Minibinder variants against a Fusarium integral membrane protein

The site on this integral membrane protein from Fusarium poses a problem of mixed chemistry: its helices present aromatic and aliphatic side chains, bordered by charges of both signs. A binder has to cover the greasy surface while accommodating the polar groups beside it.

Target sequence: MASGAFFNPRVLLLTTPLVSSSITLWFARDQSFFLSLFTKAPIERQKANEIIPGYIANFYGSGPWAVLTFVGLTFTTSIRNIWSERALLESRGSLFWYGCSAALALGHLAYVPAVAWKLRALWEDNCAGEGTDNVGMLERWLTVNNTRMFTTDLGAWVCAVVAISKTLTV

Starting binder, 65 residues: MSKFFYRFKGFSDEELVEIFRELFKEARKREPGVEERFLGYARMLAGGDPELERRMLEAMEEVMQ

Every structure and binding outcome here comes from computation, with nothing measured. Initially, binder helix 1 lies against target F33, L37 and their neighbors, helix 2 reaches from target W26 and D30 across F34 to F59, and an early loop rests on target I51. Each candidate is made from the baseline, the best design so far, and edits always refer to the binder.

Candidate 1. For the F38D variant, predicted affinity relative to the baseline stays level. Binder F38, in helix 2, lies against target F34 and L37, whereas aspartate only grazes F34. Binder Y41 gains a hydrogen bond to the backbone of target F34 and leaves target F59. That bond may offset the lost packing. The edit is not kept.

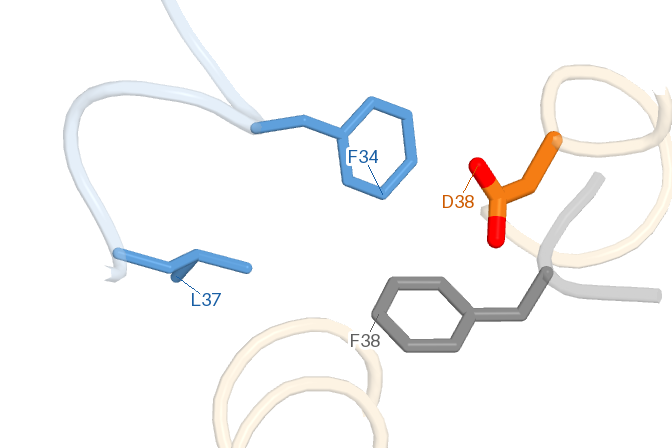
F38D beside target F34 and L37, with the old side chain gray, the new one orange and target residues blue. Only one of the repeated predictions is pictured each time, with dashes for its possible hydrogen bonds; the text counts only contacts that most of the models share.

Candidate 2. With R37K, the binder is predicted to bind as before. This helix 2 arginine touches target W26 and forms a salt bridge with target D30, close to the like charge of target R29. Lysine loses the W26 contact but preserves both charge relationships, suggesting that the positive charge matters more than arginine's shape. The baseline stands.

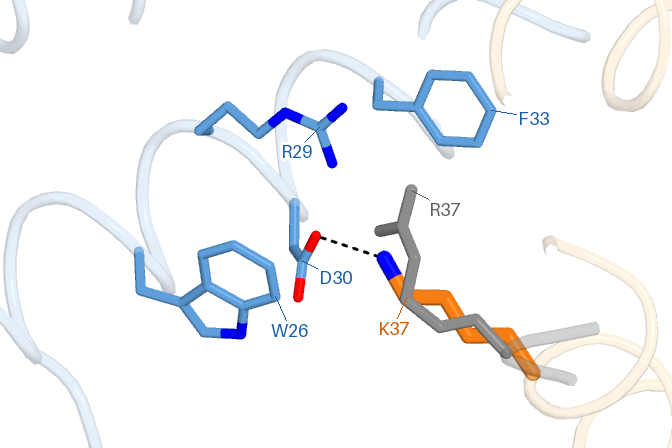
R37K with target W26, R29, D30 and F33.

Candidate 3. F11L, E22L and A27M together make what is predicted to be a far worse binder. In the baseline, loop residue F11 covers target E50 and I51, while in helix 1, E22 skims target A41, P42 and I43, and A27 sits against target F33 and L37. The variant has no reliable modelled placement. Methionine may crowd the space that alanine fits, but no edit is isolated, and all are dropped.

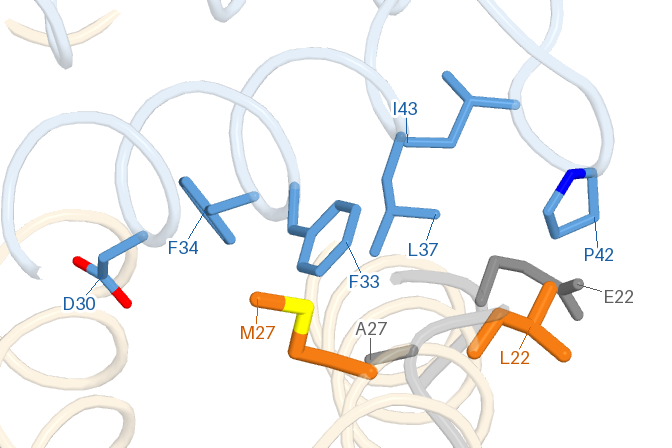
A27M and E22L with target D30, F33, F34, L37, P42 and I43.

Candidate 4. For the K3I, F4S and E26Y variant, computed affinity is about unchanged. Binder loop positions 3 and 4 go from marginal contact to nothing persistent. In helix 1, tyrosine retains glutamate's contacts with target L37, K40 and A41 and adds P42, but binder Y41 and L45 lose target F59 and Y55, respectively. Gains and losses may cancel, and nothing carries forward.

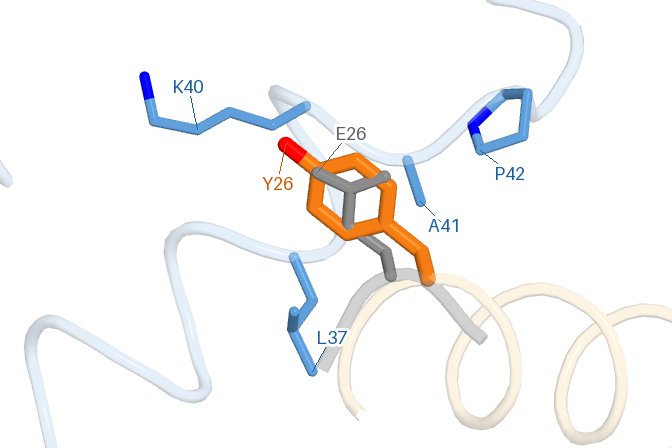
E26Y with target L37, K40, A41 and P42.

Candidate 5. Carrying R30D, the binder is expected to bind about as readily as the baseline. The helix 1 arginine rests against target F33 and K40; aspartate exchanges that packing for a salt bridge with K40. Complementary charge appears to be an even trade for the longer side chain, and arginine stays.

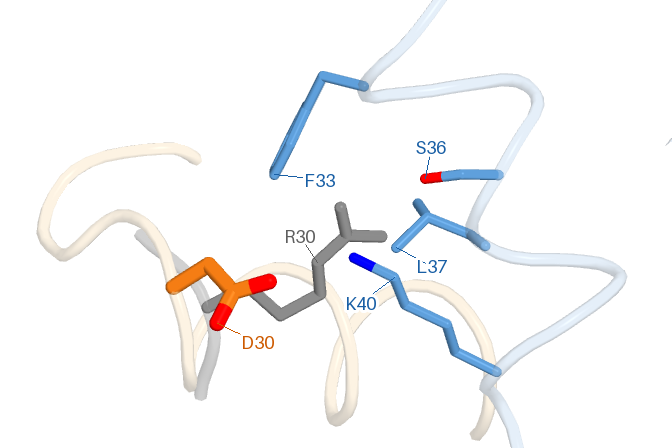
R30D with target F33, S36, L37 and K40.

Candidate 6. E26D, A27L and E31F give a much poorer binder by prediction. Originally, binder E26 meets target L37, K40 and A41, binder A27 meets target F33 and L37, and loop residue E31 touches target F33 and pairs with target R29. The variant cannot be placed with confidence. Shorter reach, added bulk or the removed charge could each contribute, and the set is rejected.

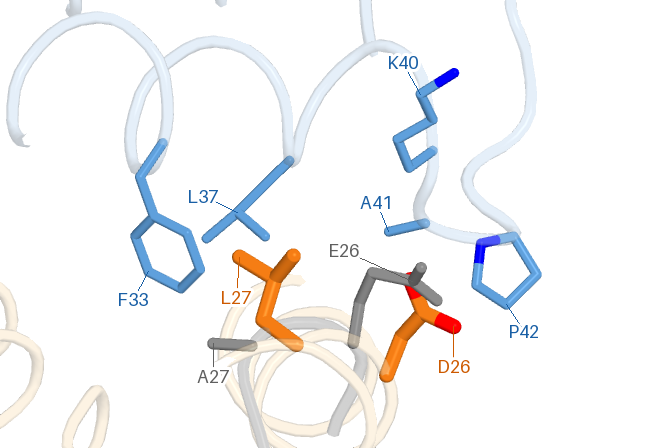
E26D and A27L, laid onto the earlier design's pose, with target F33, L37, K40, A41 and P42.

Candidate 7. For L23F, R30K and F38Y, predicted affinity falls steeply. In the baseline, L23 of helix 1 nestles against target L37 and F38, binder R30 meets target F33 and K40, and binder F38 covers target F34 and L37. No dependable arrangement emerges for the variant. A ring at 23 or a buried hydroxyl at 38 might fit poorly, though neither is tested alone. The baseline holds.

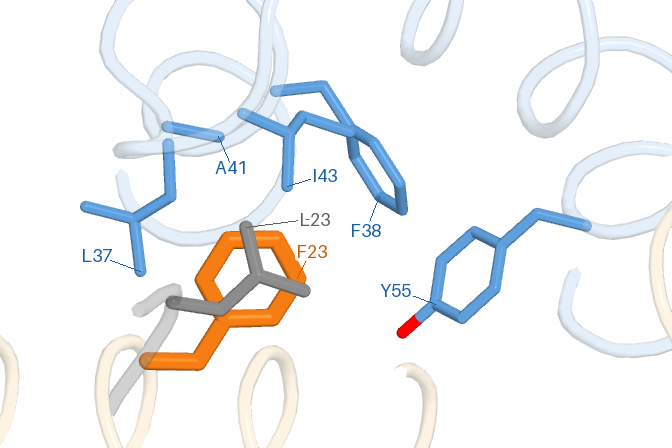
L23F with target L37, F38, A41, I43 and Y55.

Candidate 8. With M44A, modelled binding is much as before. Alanine at this helix 2 position still touches target N58 and F59 and adds a backbone hydrogen bond to N58, while binder L45 shifts from target Y55 to I51. Methionine's length therefore seems dispensable, but the edit brings no advantage and is left behind.

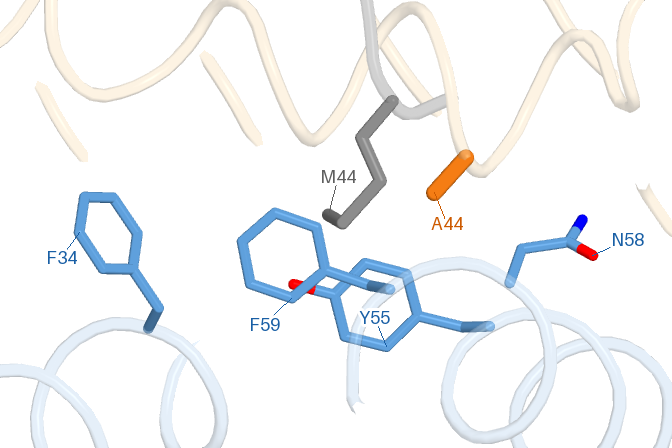
M44A with target F34, Y55, N58 and F59.

Candidate 9. K3H, E22V and Y41F yield a better predicted binder. Binder H3 makes no lasting contact, while V22 settles against target P42 and I43, which glutamate only brushed. In helix 2, position 41 goes from contacting target F34 and F59 to contacting target F34, F38 and Y55. Binder L45 moves from target Y55 to I51, and binder L23 loses target I43. Removing a charge and a hydroxyl plausibly suits these nonpolar patches, although the credit cannot be divided. All three edits enter the baseline.

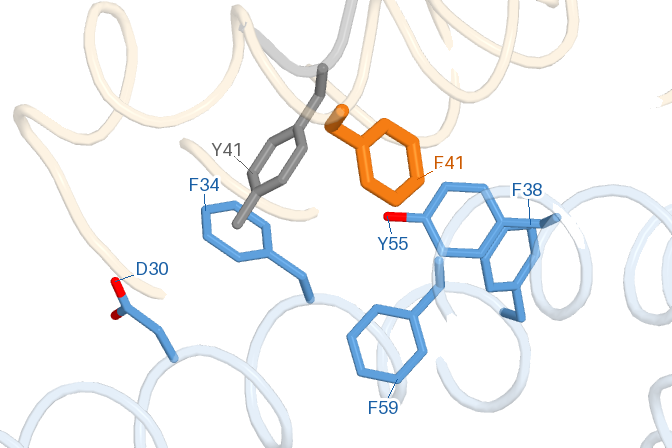
Y41F with target D30, F34, F38, Y55 and F59.

Candidate 10. For the R37L variant, computed affinity falls. Leucine keeps arginine's contact with target F34 and adds F33, but forfeits the salt bridge with target D30. Among other shifts, binder Y6 loses its backbone hydrogen bond to target N58. Extra nonpolar contact and relief from the like charge of target R29 apparently do not repay these losses, so arginine remains.

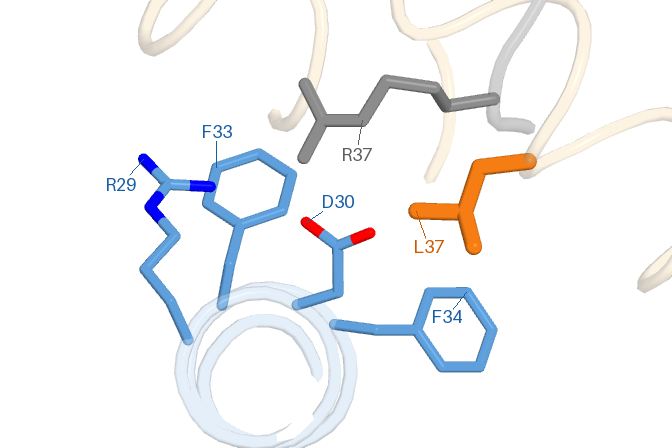
R37L with target R29, D30, F33 and F34.

Candidate 11. With R30K, V34W and L45W, the binder is predicted to bind less readily. Lysine preserves the contact with target K40. In helix 2, W45 extends leucine's contact with target I51 to target F38 and Y55, but W34 gives up valine's hold on target F33 and F34. Binder F41 also loses target F38. The large rings may disturb more useful packing than they add, and the edits are discarded.

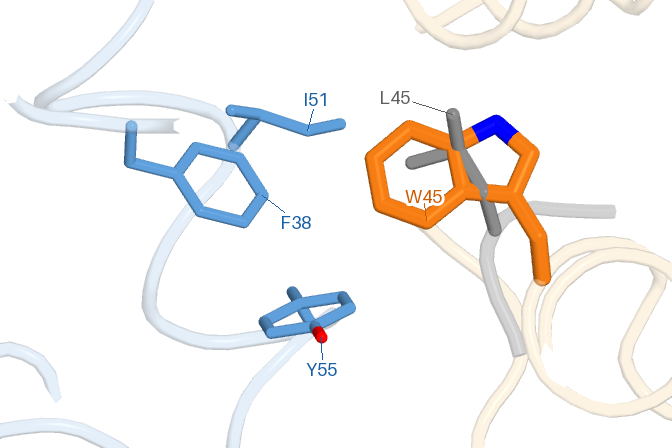
L45W with target F38, I51 and Y55.

Candidate 12. V22I, A27W and E31L make a worse binder in the prediction. Isoleucine loosens valine's contact with target P42 and I43. Tryptophan keeps target F33 and L37 and adds S36, while leucine stays on target F33 without the salt bridge to R29. Binder L23 and E26 both lose target L37, which suggests that bulk at 27 props helix 1 away. The baseline is retained.

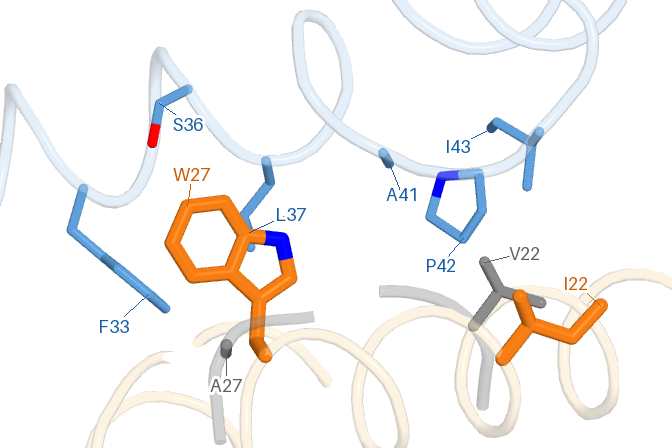
A27W and V22I with target F33, S36, L37, A41, P42 and I43.

Candidate 13. For V22E, E31A and F41Q, expected affinity holds roughly level. Glutamate only skims target P42 and I43, and alanine keeps target F33 but loses the bridge to R29. Glutamine stays on target F34, leaves target F38 and replaces packing against target Y55 with a hydrogen bond. That bond, with binder L23 regaining target I43, may compensate. The bridge from binder E31 looks optional in this setting. No edit is adopted.

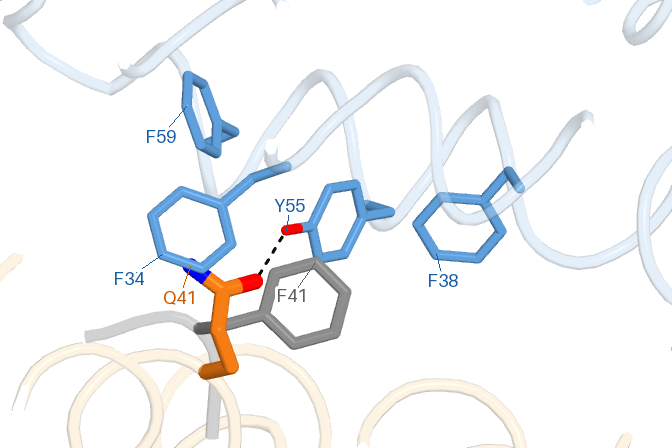
F41Q with target F34, F38, Y55 and F59.

Candidate 14. Given A27V, F41W and L45I, the binder is predicted to bind far less readily. The baseline sets A27 against target F33 and L37, F41 against target F34, F38 and Y55, and L45 against target I51. The variant's placement is too uncertain to assign new contacts. Branching near the backbone, which helices tend to disfavor, or the larger ring could be responsible. All three are dropped.

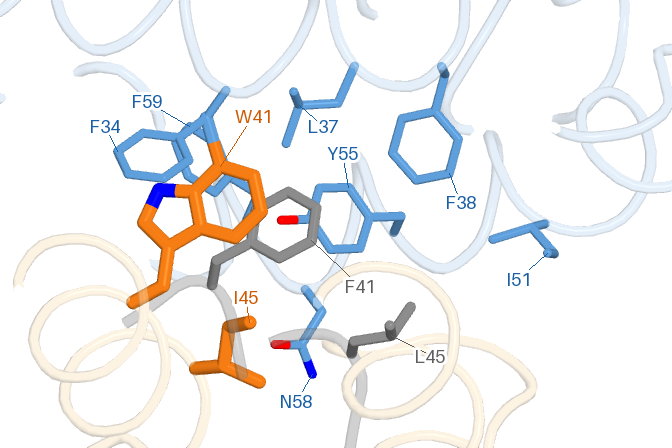
F41W and L45I with target F34, L37, F38, I51, Y55, N58 and F59.

Candidate 15. F8P gives a better binder by prediction. Phenylalanine in this loop touches target I51, G54 and Y55; proline touches only I51, and binder L45 loses its own contact with that residue. The contacts do not explain the gain, though proline may restrict the loop to a favorable shape. The edit joins the baseline.

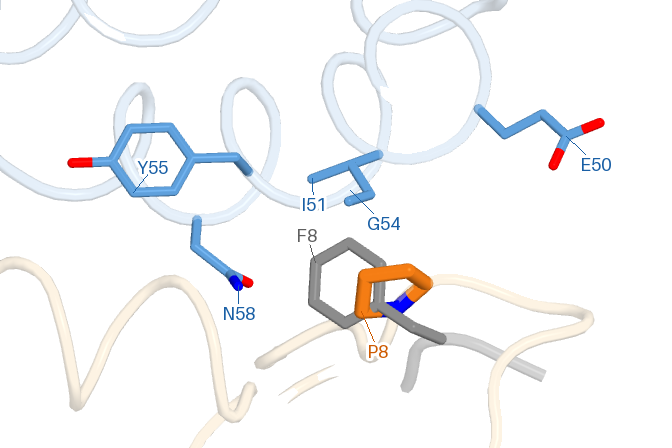
F8P with target E50, I51, G54, Y55 and N58.

Candidate 16. For the R37Q variant, predicted affinity drops sharply. Glutamine still touches target F34 but cannot form the salt bridge with target D30. Binder Y6 also loses target A57 and N58, and binder F11 loses target K47. Read alongside lysine and leucine, this suggests that polarity alone cannot replace positive charge here. Arginine is kept.

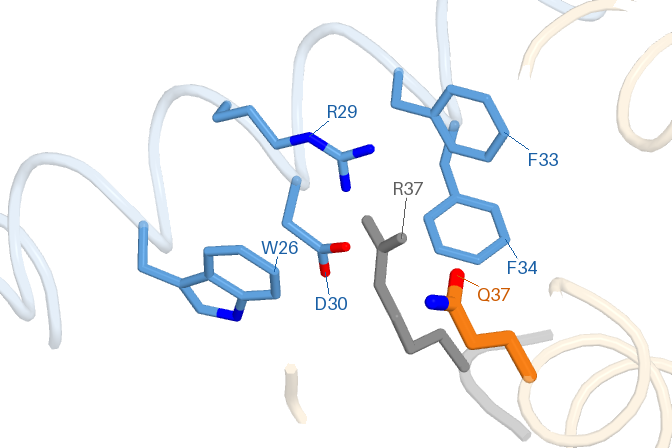
R37Q with target W26, R29, D30, F33 and F34.

Candidate 17. With V22E, L23Y and R37H, the binder is expected to bind much less readily, and its modelled pose changes. Position 22 leaves target P42 and I43 for a glancing contact with K47, and position 23 exchanges target L37 and F38 for A41. Histidine, usually uncharged, loses target D30 and F34 and merely brushes L37. Both the lost bridge and the larger, more polar residue at 23 could drive the rearrangement. The baseline is unchanged.

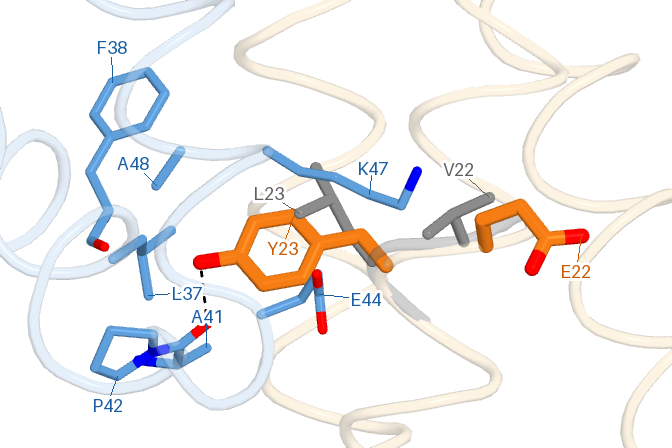
L23Y and V22E, with the old binder laid onto the new pose, beside target L37, F38, A41, P42, E44, K47 and A48.

The best design overall is candidate 15, which carries K3H, F8P, E22V and Y41F. It is predicted to bind far better than the start, with a confidently modelled interface.

Final sequence: MSHFFYRPKGFSDEELVEIFRVLFKEARKREPGVEERFLGFARMLAGGDPELERRMLEAMEEVMQ

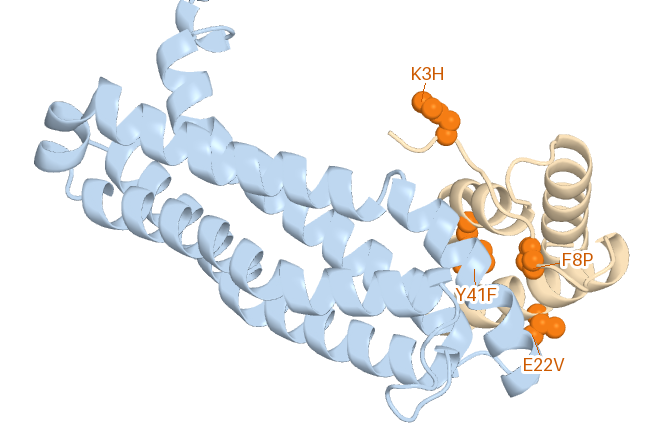
The whole final complex, with the target pale blue, the binder pale orange and side chains that differ from the start as orange spheres.

For this target, the predictions favor a closely fitted nonpolar face with a positive charge at binder position 37, opposite target D30. Arginine serves there, and lysine matches it in the starting design, while leucine and glutamine each reduce predicted binding. The charges at binder positions 30 and 31 appear more negotiable.

Binder L23, A27, V34 and F41 cover the patch formed by target F33, F34, L37, F38 and Y55. Binder V22 meets target P42 and I43, and binder P8, F11 and I19 gather around target I51, with binder Y6 hydrogen bonding to target N58. Proline at 8 is favored on its own evidence. Valine at 22 and phenylalanine at 41 are favored only as part of a group, and a combination with polar residues at both does about as well. Binder positions 38 and 44 tolerate the smaller residues tried.

The predictions argue against neutralizing binder position 37 and, more tentatively, against adding bulk at 23, 27 or 34. Every candidate that enlarges one of those three fares worse, though always alongside other edits, so leucine, alanine and valine, respectively, remain the best supported choices.